Side-chain swaps in a minibinder against a DNA-binding protein

The target is a DNA-binding protein, or possibly one domain of it. Its binding site combines helical surface with a stretch of loop, and mixes hydrophobic and acidic side chains. The binder is a helical miniprotein of 92 residues. Every structure and effect described here comes from a computer model's view of the interface, not from measurement.

Target sequence: MDASGQPTLDEIEDRFAALAAGRLSRDEADRWAARWVVEDGTAWDDLSWWALNCLYGIDVPAGESGGYLHDDEQVRGWLAELRKRRAR

Starting binder: PSMKEIAEELEKKVEELIEKGYSAEKILVFAATFLLENGQDDPSANKYILQTYVEAAKKLGEPFDAPEIYNILQNAKNPEEKIEKLEEVAAQ

Structure prediction before any mutation:
Amino acid sequence: MDASGQPTLDEIEDRFAALAAGRLSRDEADRWAARWVVEDGTAWDDLSWWALNCLYGIDVPAGESGGYLHDDEQVRGWLAELRKRRAR
Amino acid sequence: PSMKEIAEELEKKVEELIEKGYSAEKILVFAATFLLENGQDDPSANKYILQTYVEAAKKLGEPFDAPEIYNILQNAKNPEEKIEKLEEVAAQ
């Protein structure tokens, strides 16, 4: 966390990786991201903003019968994309 | 106004609509219109609209199809088309 109290890209990736591995629940990931996406904050770099918006709403169910709007394959694909963009 | 201030006001209005017996689909149209009128039409606003709809549907005991609504929110060509398509969903 930087001096302004806002997460660094490392911290965002750590949360993303924990979600993908099942160490962080979707509810926890959504609630954490919502603090930064919905609440007032400082400006974000594009990659951090993109990653926060991937996590925001990750717990939304597809319907009453189970499953998620964004499935685990999509979560893993997003994490891979995040890591790829960071390596540039 | 900030997105936080807009969201707090929307939550109050949505609670009123639930108490008045509005369907979740009508609440969806209201939420989308309210955020648009307050200058909020980005991806985070779309996710907020969707969450508002899903939570209302759960409270009302109504079925919902989050992928259908999300596709409308994300793929509308402009704000007018977004509202128009949501109104079609609500007009069953």

The target's helices contribute D30, V37, V38, W49 and N53 to the site, while its loop residues include Y56, D59 through E64, L69 and H70. Each step makes one or two swaps in the working design, meaning the best binder so far, and is judged against it.

The first step is S2N, near the binder's amino terminus, where the serine only grazes target D40. The predicted result is a tie, so the working design stays. The asparagine finds no lasting partner, which suggests that this side chain contributes little.

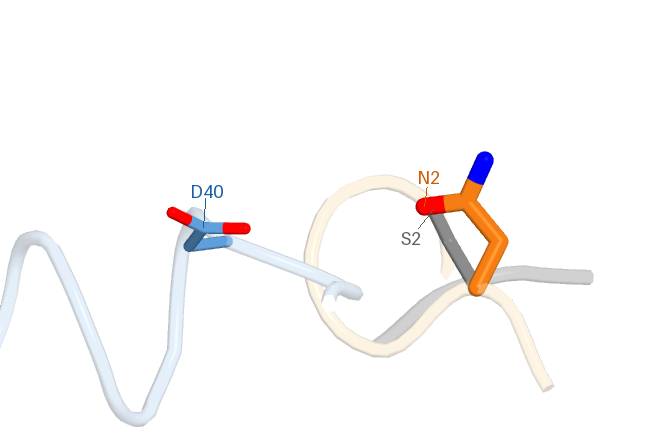
Binder swap S2N near target D40, with the old side chain gray, the new one orange and the target blue. Only one of the repeated predictions is pictured each time, with dashes for its possible hydrogen bonds; the text follows the consensus of the predictions, so the two can differ.

A7Q lengthens a residue in binder helix 1 that lightly touches target V38. By the model, the variant is about as likely to bind, and it is set aside. The glutamine brushes target V38 and Y56, while binder Q51 loses its hydrogen bond and packing with Y56. These changes may offset each other.

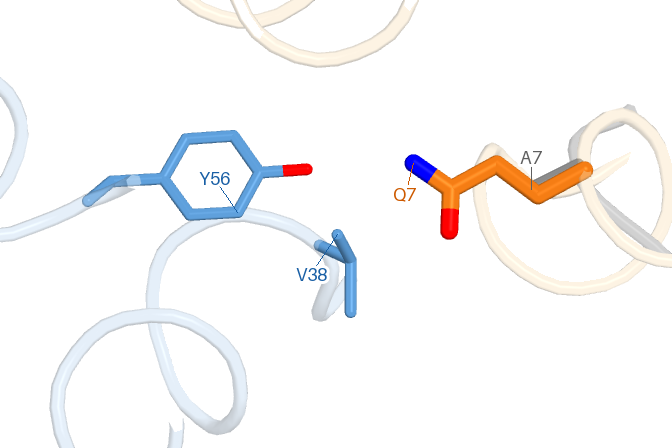
A7Q beside target V38 and Y56.

P43E/F64Y alters two binder positions. P43, in helix 3, skims target N53, and the loop residue F64 lies against target P61, A62, G63 and E64. The pair underperforms in silico. E43 packs against N53, but Y64 keeps only P61 and G63, and binder K47 stops packing against target H70. The added hydroxyl may fit the target loop poorly, though either swap could be responsible.

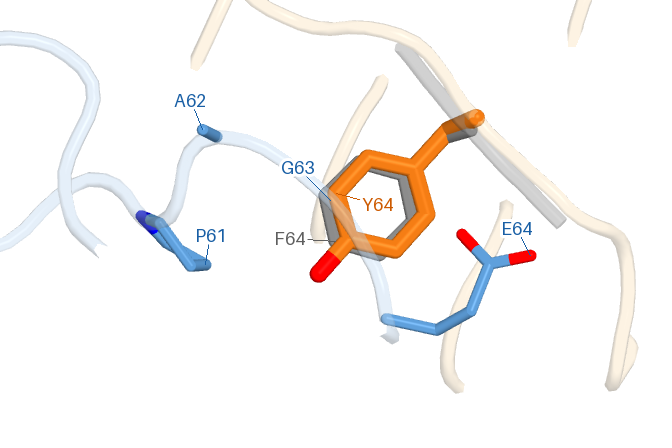
F64Y with target P61, A62, G63 and E64.

K47G removes a helix 3 side chain that rests against target Y56 and H70 and hydrogen bonds to H70 and the Y56 backbone. The result is a predicted loss. Glycine hardly reaches Y56, binder L50 leaves target V60, and binder Q51 loses its hydrogen bond to Y56. The lysine, with its long stem and polar tip, seems to help seat its neighbours as well as itself.

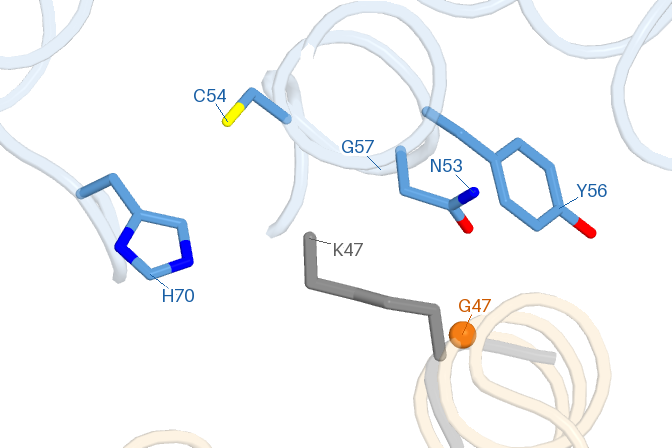
K47G among target N53, Y56, G57 and H70.

In M3E/D65Q, the binder's methionine starts out packed against target V38, and its aspartate is in faint contact with target A62. This variant is far less likely to bind, by the model. E3 makes a backbone hydrogen bond to target D40 but brings a like charge close to it. Trading hydrophobic packing for repulsion is a plausible cause, although Q65, still just touching A62, cannot be cleared.

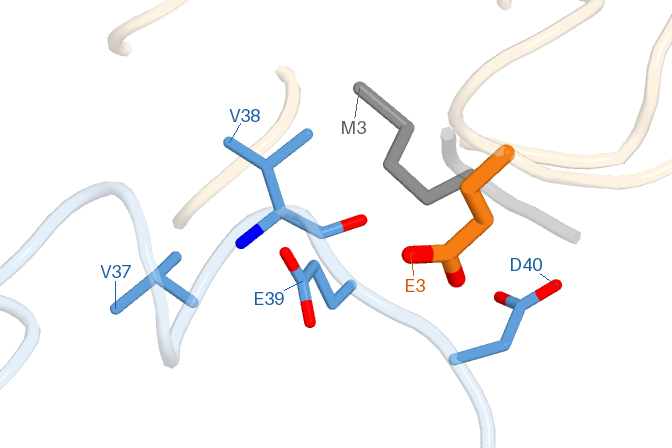
M3E near target V37, V38, E39 and D40.

S2A/K4R changes the binder serine beside target D40, along with a lysine that leans on target E39 and shares a backbone hydrogen bond with V38. The prediction is essentially unchanged, and neither swap is kept. A2 has no stable contact, while R4 preserves the backbone bond and forms a salt bridge with E39. Such a bridge may gain little if water competes for both charges.

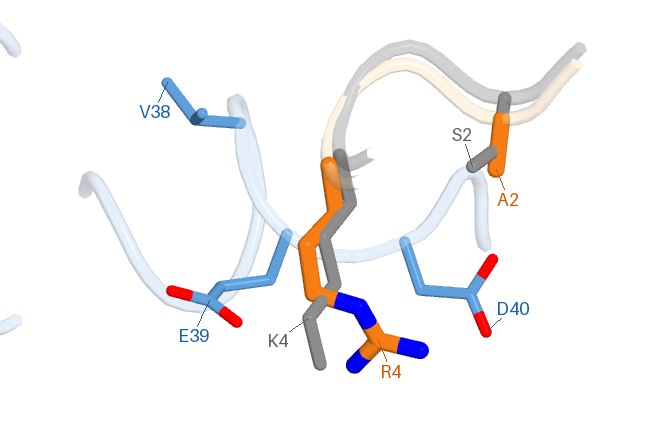
S2A/K4R with target V38, E39 and D40.

V54N puts an amide in binder helix 3, where valine sits against target P61. A large predicted loss follows. The model cannot place the variant reliably, so there are no new contacts to read. Proline's ring offers nonpolar surface, which probably suits valine much better than a side chain needing hydrogen bond partners.

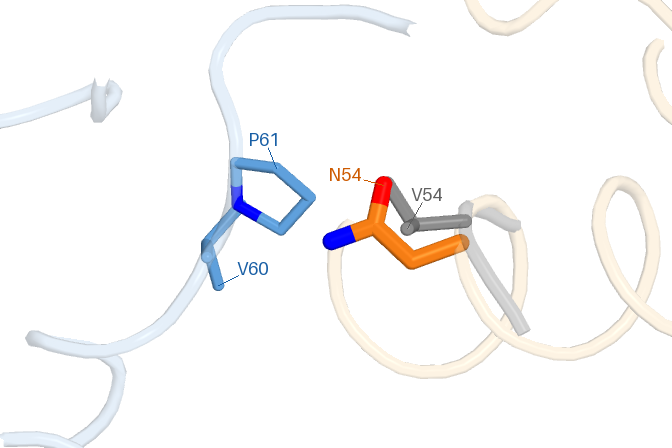
V54N laid onto the earlier design's pose, beside target V60 and P61.

S44D adds a charge to helix 3, at a serine in light contact with target V37, W49, N53 and Y56. In silico it underperforms badly, and no dependable bound arrangement emerges. A carboxylate is costly to strip of water, and these largely hydrophobic surroundings on an acidic target probably offer little in return.

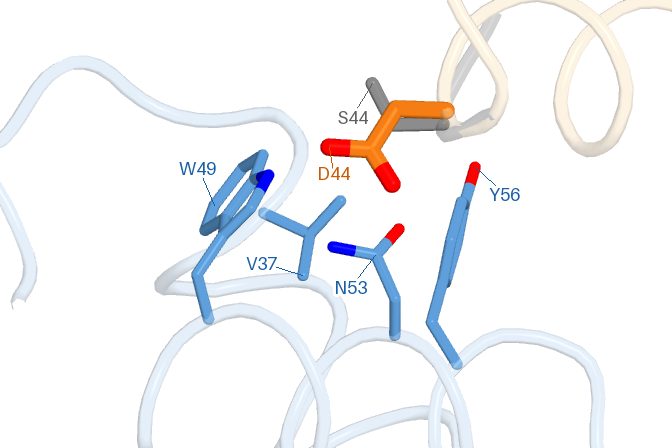
S44D laid onto the earlier design's pose, among target V37, W49, N53 and Y56.

F64I replaces the binder ring that spans target P61 through E64 with a branched aliphatic group. The model finds this design much less likely to bind and leaves its position uncertain. Hydrophobicity alone appears insufficient here, perhaps because a flat ring can lie along the loop in a way isoleucine cannot.

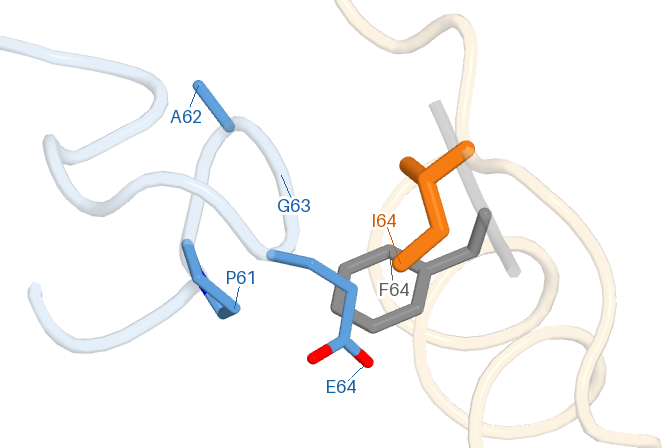
F64I beside target P61 through E64.

E11D shortens an acidic side chain in binder helix 1 that has no regular contact with the target. The swap brings a predicted gain and enters the working design. The aspartate makes no steady contact either, so the interface does not explain the result.

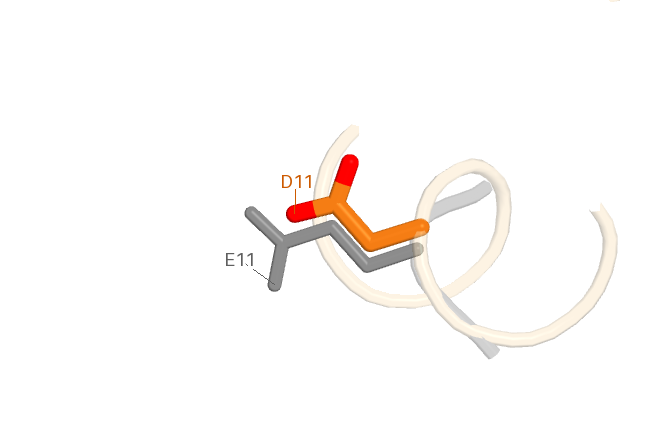
E11D, with no target residue near enough to draw.

Y22K/S44A pairs a binder loop position that has no lasting target contact with the serine that brushes target V37, W49, N53 and Y56. Together the swaps outperform the working design in silico, and both are carried forward. K22 also lacks a partner, and A44 lightly touches V37, N53 and Y56. A small nonpolar group may suit this spot, but the credit cannot be assigned to either swap alone.

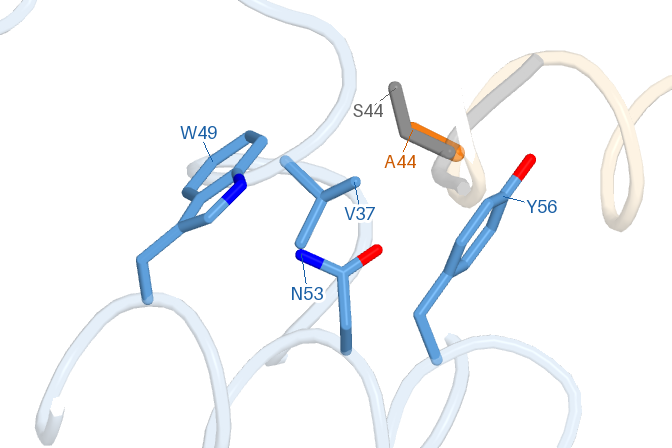
S44A among target V37, W49, N53 and Y56.

P1M/K47Q changes the binder's first residue, which grazes target D40, and the lysine that engages target Y56 and H70. The predicted loss is large, and the model settles on no trustworthy complex. Given the glycine result at position 47, glutamine may lack the reach or charge needed there, although P1M could contribute.

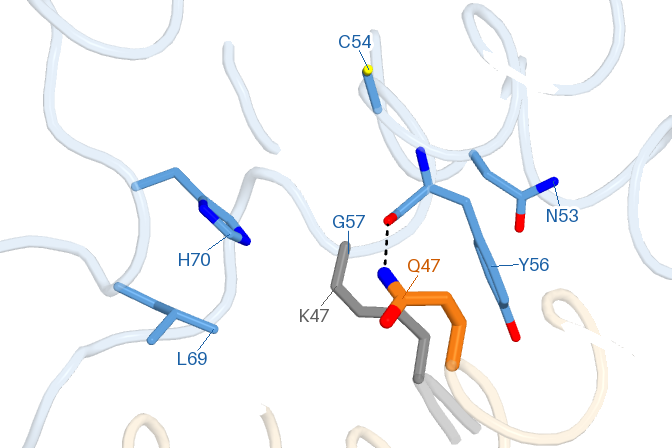
K47Q with target N53, Y56, L69 and H70.

V54F enlarges the binder valine that meets target P61. By the model, binding becomes far less likely. The phenylalanine still packs against P61, and binder Q51 gains a hydrogen bond to target D59, but binder F64 loses its packing with target A62 and E64. The extra bulk may disturb the fit along the loop. Taken with V54N, this suggests a position that needs to be both compact and nonpolar.

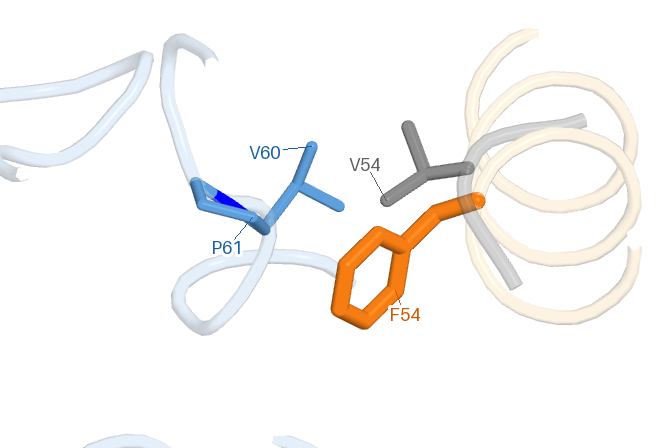
V54F beside target V60 and P61.

A44E replaces the binder alanine lying at the edge of contact with target V37, N53 and Y56. The variant underperforms by a wide margin in silico and has no reliable placement. Glutamate echoes aspartate here despite its extra length, so the spot probably tolerates neither acid because of charge, size or both.

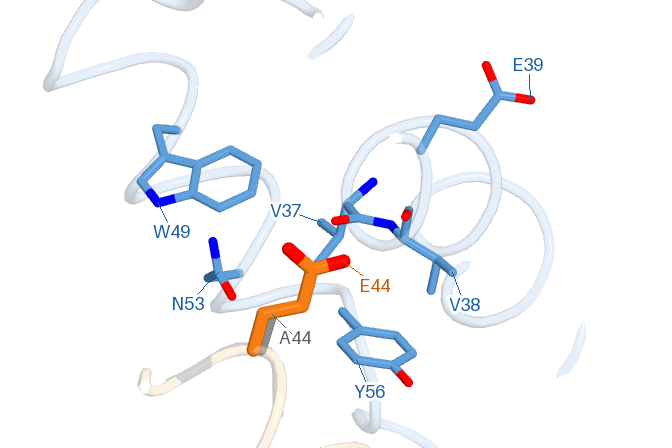
A44E laid onto the earlier design's pose, near target V37, E39, W49, N53 and Y56.

Q51K changes a helix 3 glutamine that hydrogen bonds to target D30 and Y56 and also lies against Y56. The variant is more likely to bind, by the model, and becomes the working design. Lysine retains the Y56 packing and forms salt bridges with target D30 and D59, while binder K47 gains a hydrogen bond to the backbone of target N53. The likely advantage is a positive tip that meets both acids while the hydrocarbon stem stays against the tyrosine.

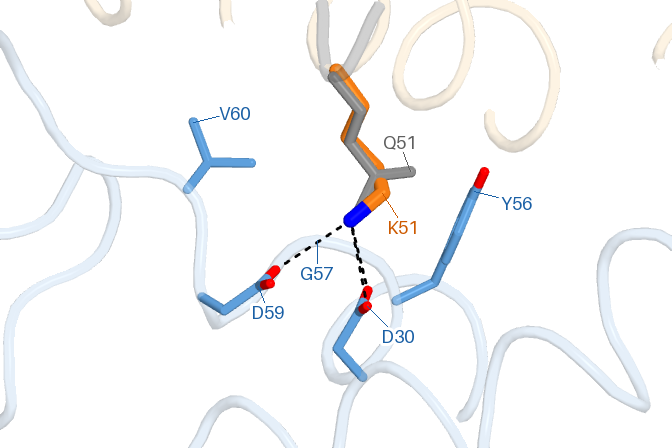
Q51K with target D30, Y56 and D59.

M3Y puts an aromatic ring in place of the binder methionine resting on target V38. This step gives a predicted loss. Tyrosine makes a backbone hydrogen bond to target D40 but gives up the V38 packing. Binder K4 also loses its backbone bond to V38, and binder K47 its hydrogen bond to target H70. Flexible, nonpolar methionine may fit against V38 better than either tyrosine or glutamate.

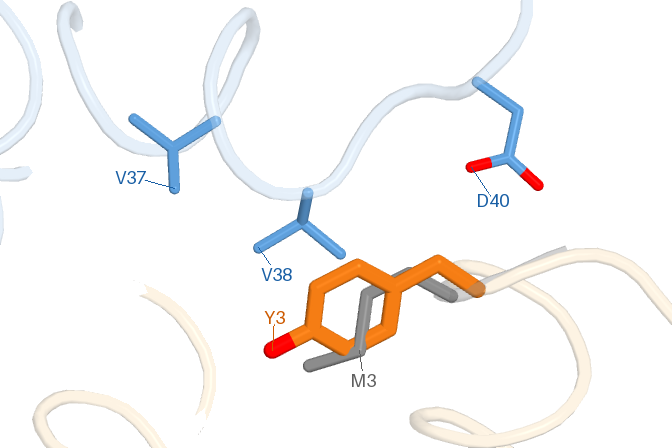
M3Y near target V37, V38 and D40.

F64N substitutes a small polar residue for the binder phenylalanine, which covers target P61 through E64 and now also makes a backbone hydrogen bond to E64. The design underperforms severely in silico, with no convincing bound position. As with isoleucine, the loss of a broad aromatic face is the probable cause.

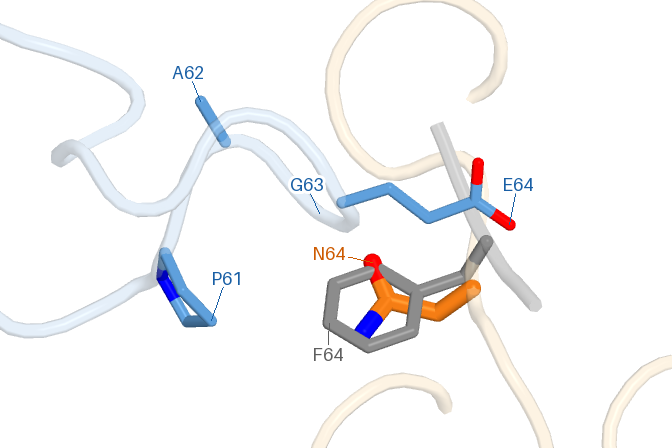
F64N alongside target P61, A62, G63 and E64.

P43G removes a binder proline that, in the working design, packs against target N53. The model rates the two about level, so proline stays. Glycine only skims N53, and binder K47 loses its hydrogen bond and packing with target H70. The contacts do not explain why this costs so little, though they hint that K47 matters for more than its hold on H70.

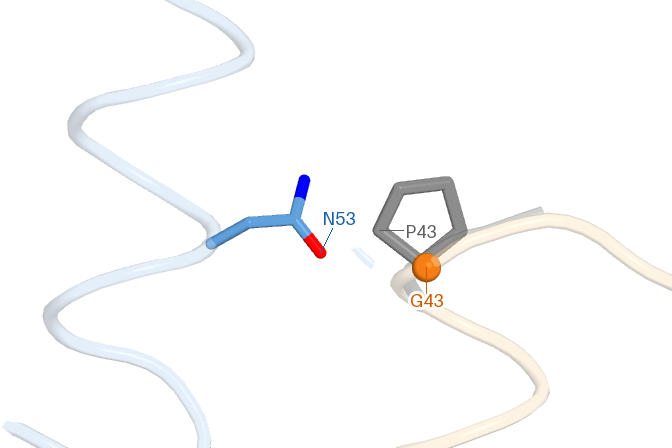
P43G beside target N53.

The best design of the series carries E11D/Y22K/S44A/Q51K. By the model, it is far more likely to bind than the start, and its interface is predicted with confidence.

Final binder: PSMKEIAEELDKKVEELIEKGKSAEKILVFAATFLLENGQDDPAANKYILKTYVEAAKKLGEPFDAPEIYNILQNAKNPEEKIEKLEEVAAQ

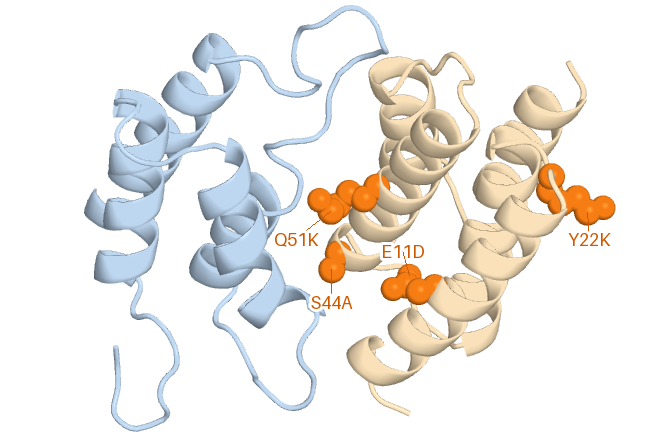
The whole final complex, with the target pale blue, the binder pale orange and the side chains that differ from the start as orange spheres.

Against this target, the predictions favor an interface built around binder helix 3. Lysine at position 51 pairs with target D30 and D59, and lysine at 47 engages target N53, Y56 and H70. Position 44 suits a small, uncharged residue, with the final alanine packing against target V37 and W49. Position 54 suits a compact hydrophobe such as valine against target P61.

Outside that helix, the predictions favor phenylalanine at binder position 64 along the target loop and methionine at 3 against target V38, while position 4 appears to accept lysine or arginine. Binder Y48, L50, A66, P67 and Y70 add packing against target V38, V60, A62, L69 and H70, but no step tests them. Binder D11 and K22 belong to the best design without a clear role at the interface.

The changes to avoid, by the model, are an acid at 44, a polar or bulky residue at 54, and removal of the ring at 64, the lysine at 47 or the methionine at 3. Positive charge is favored where it meets the target's acids and preserves packing, but a new salt bridge does not by itself guarantee a predicted gain.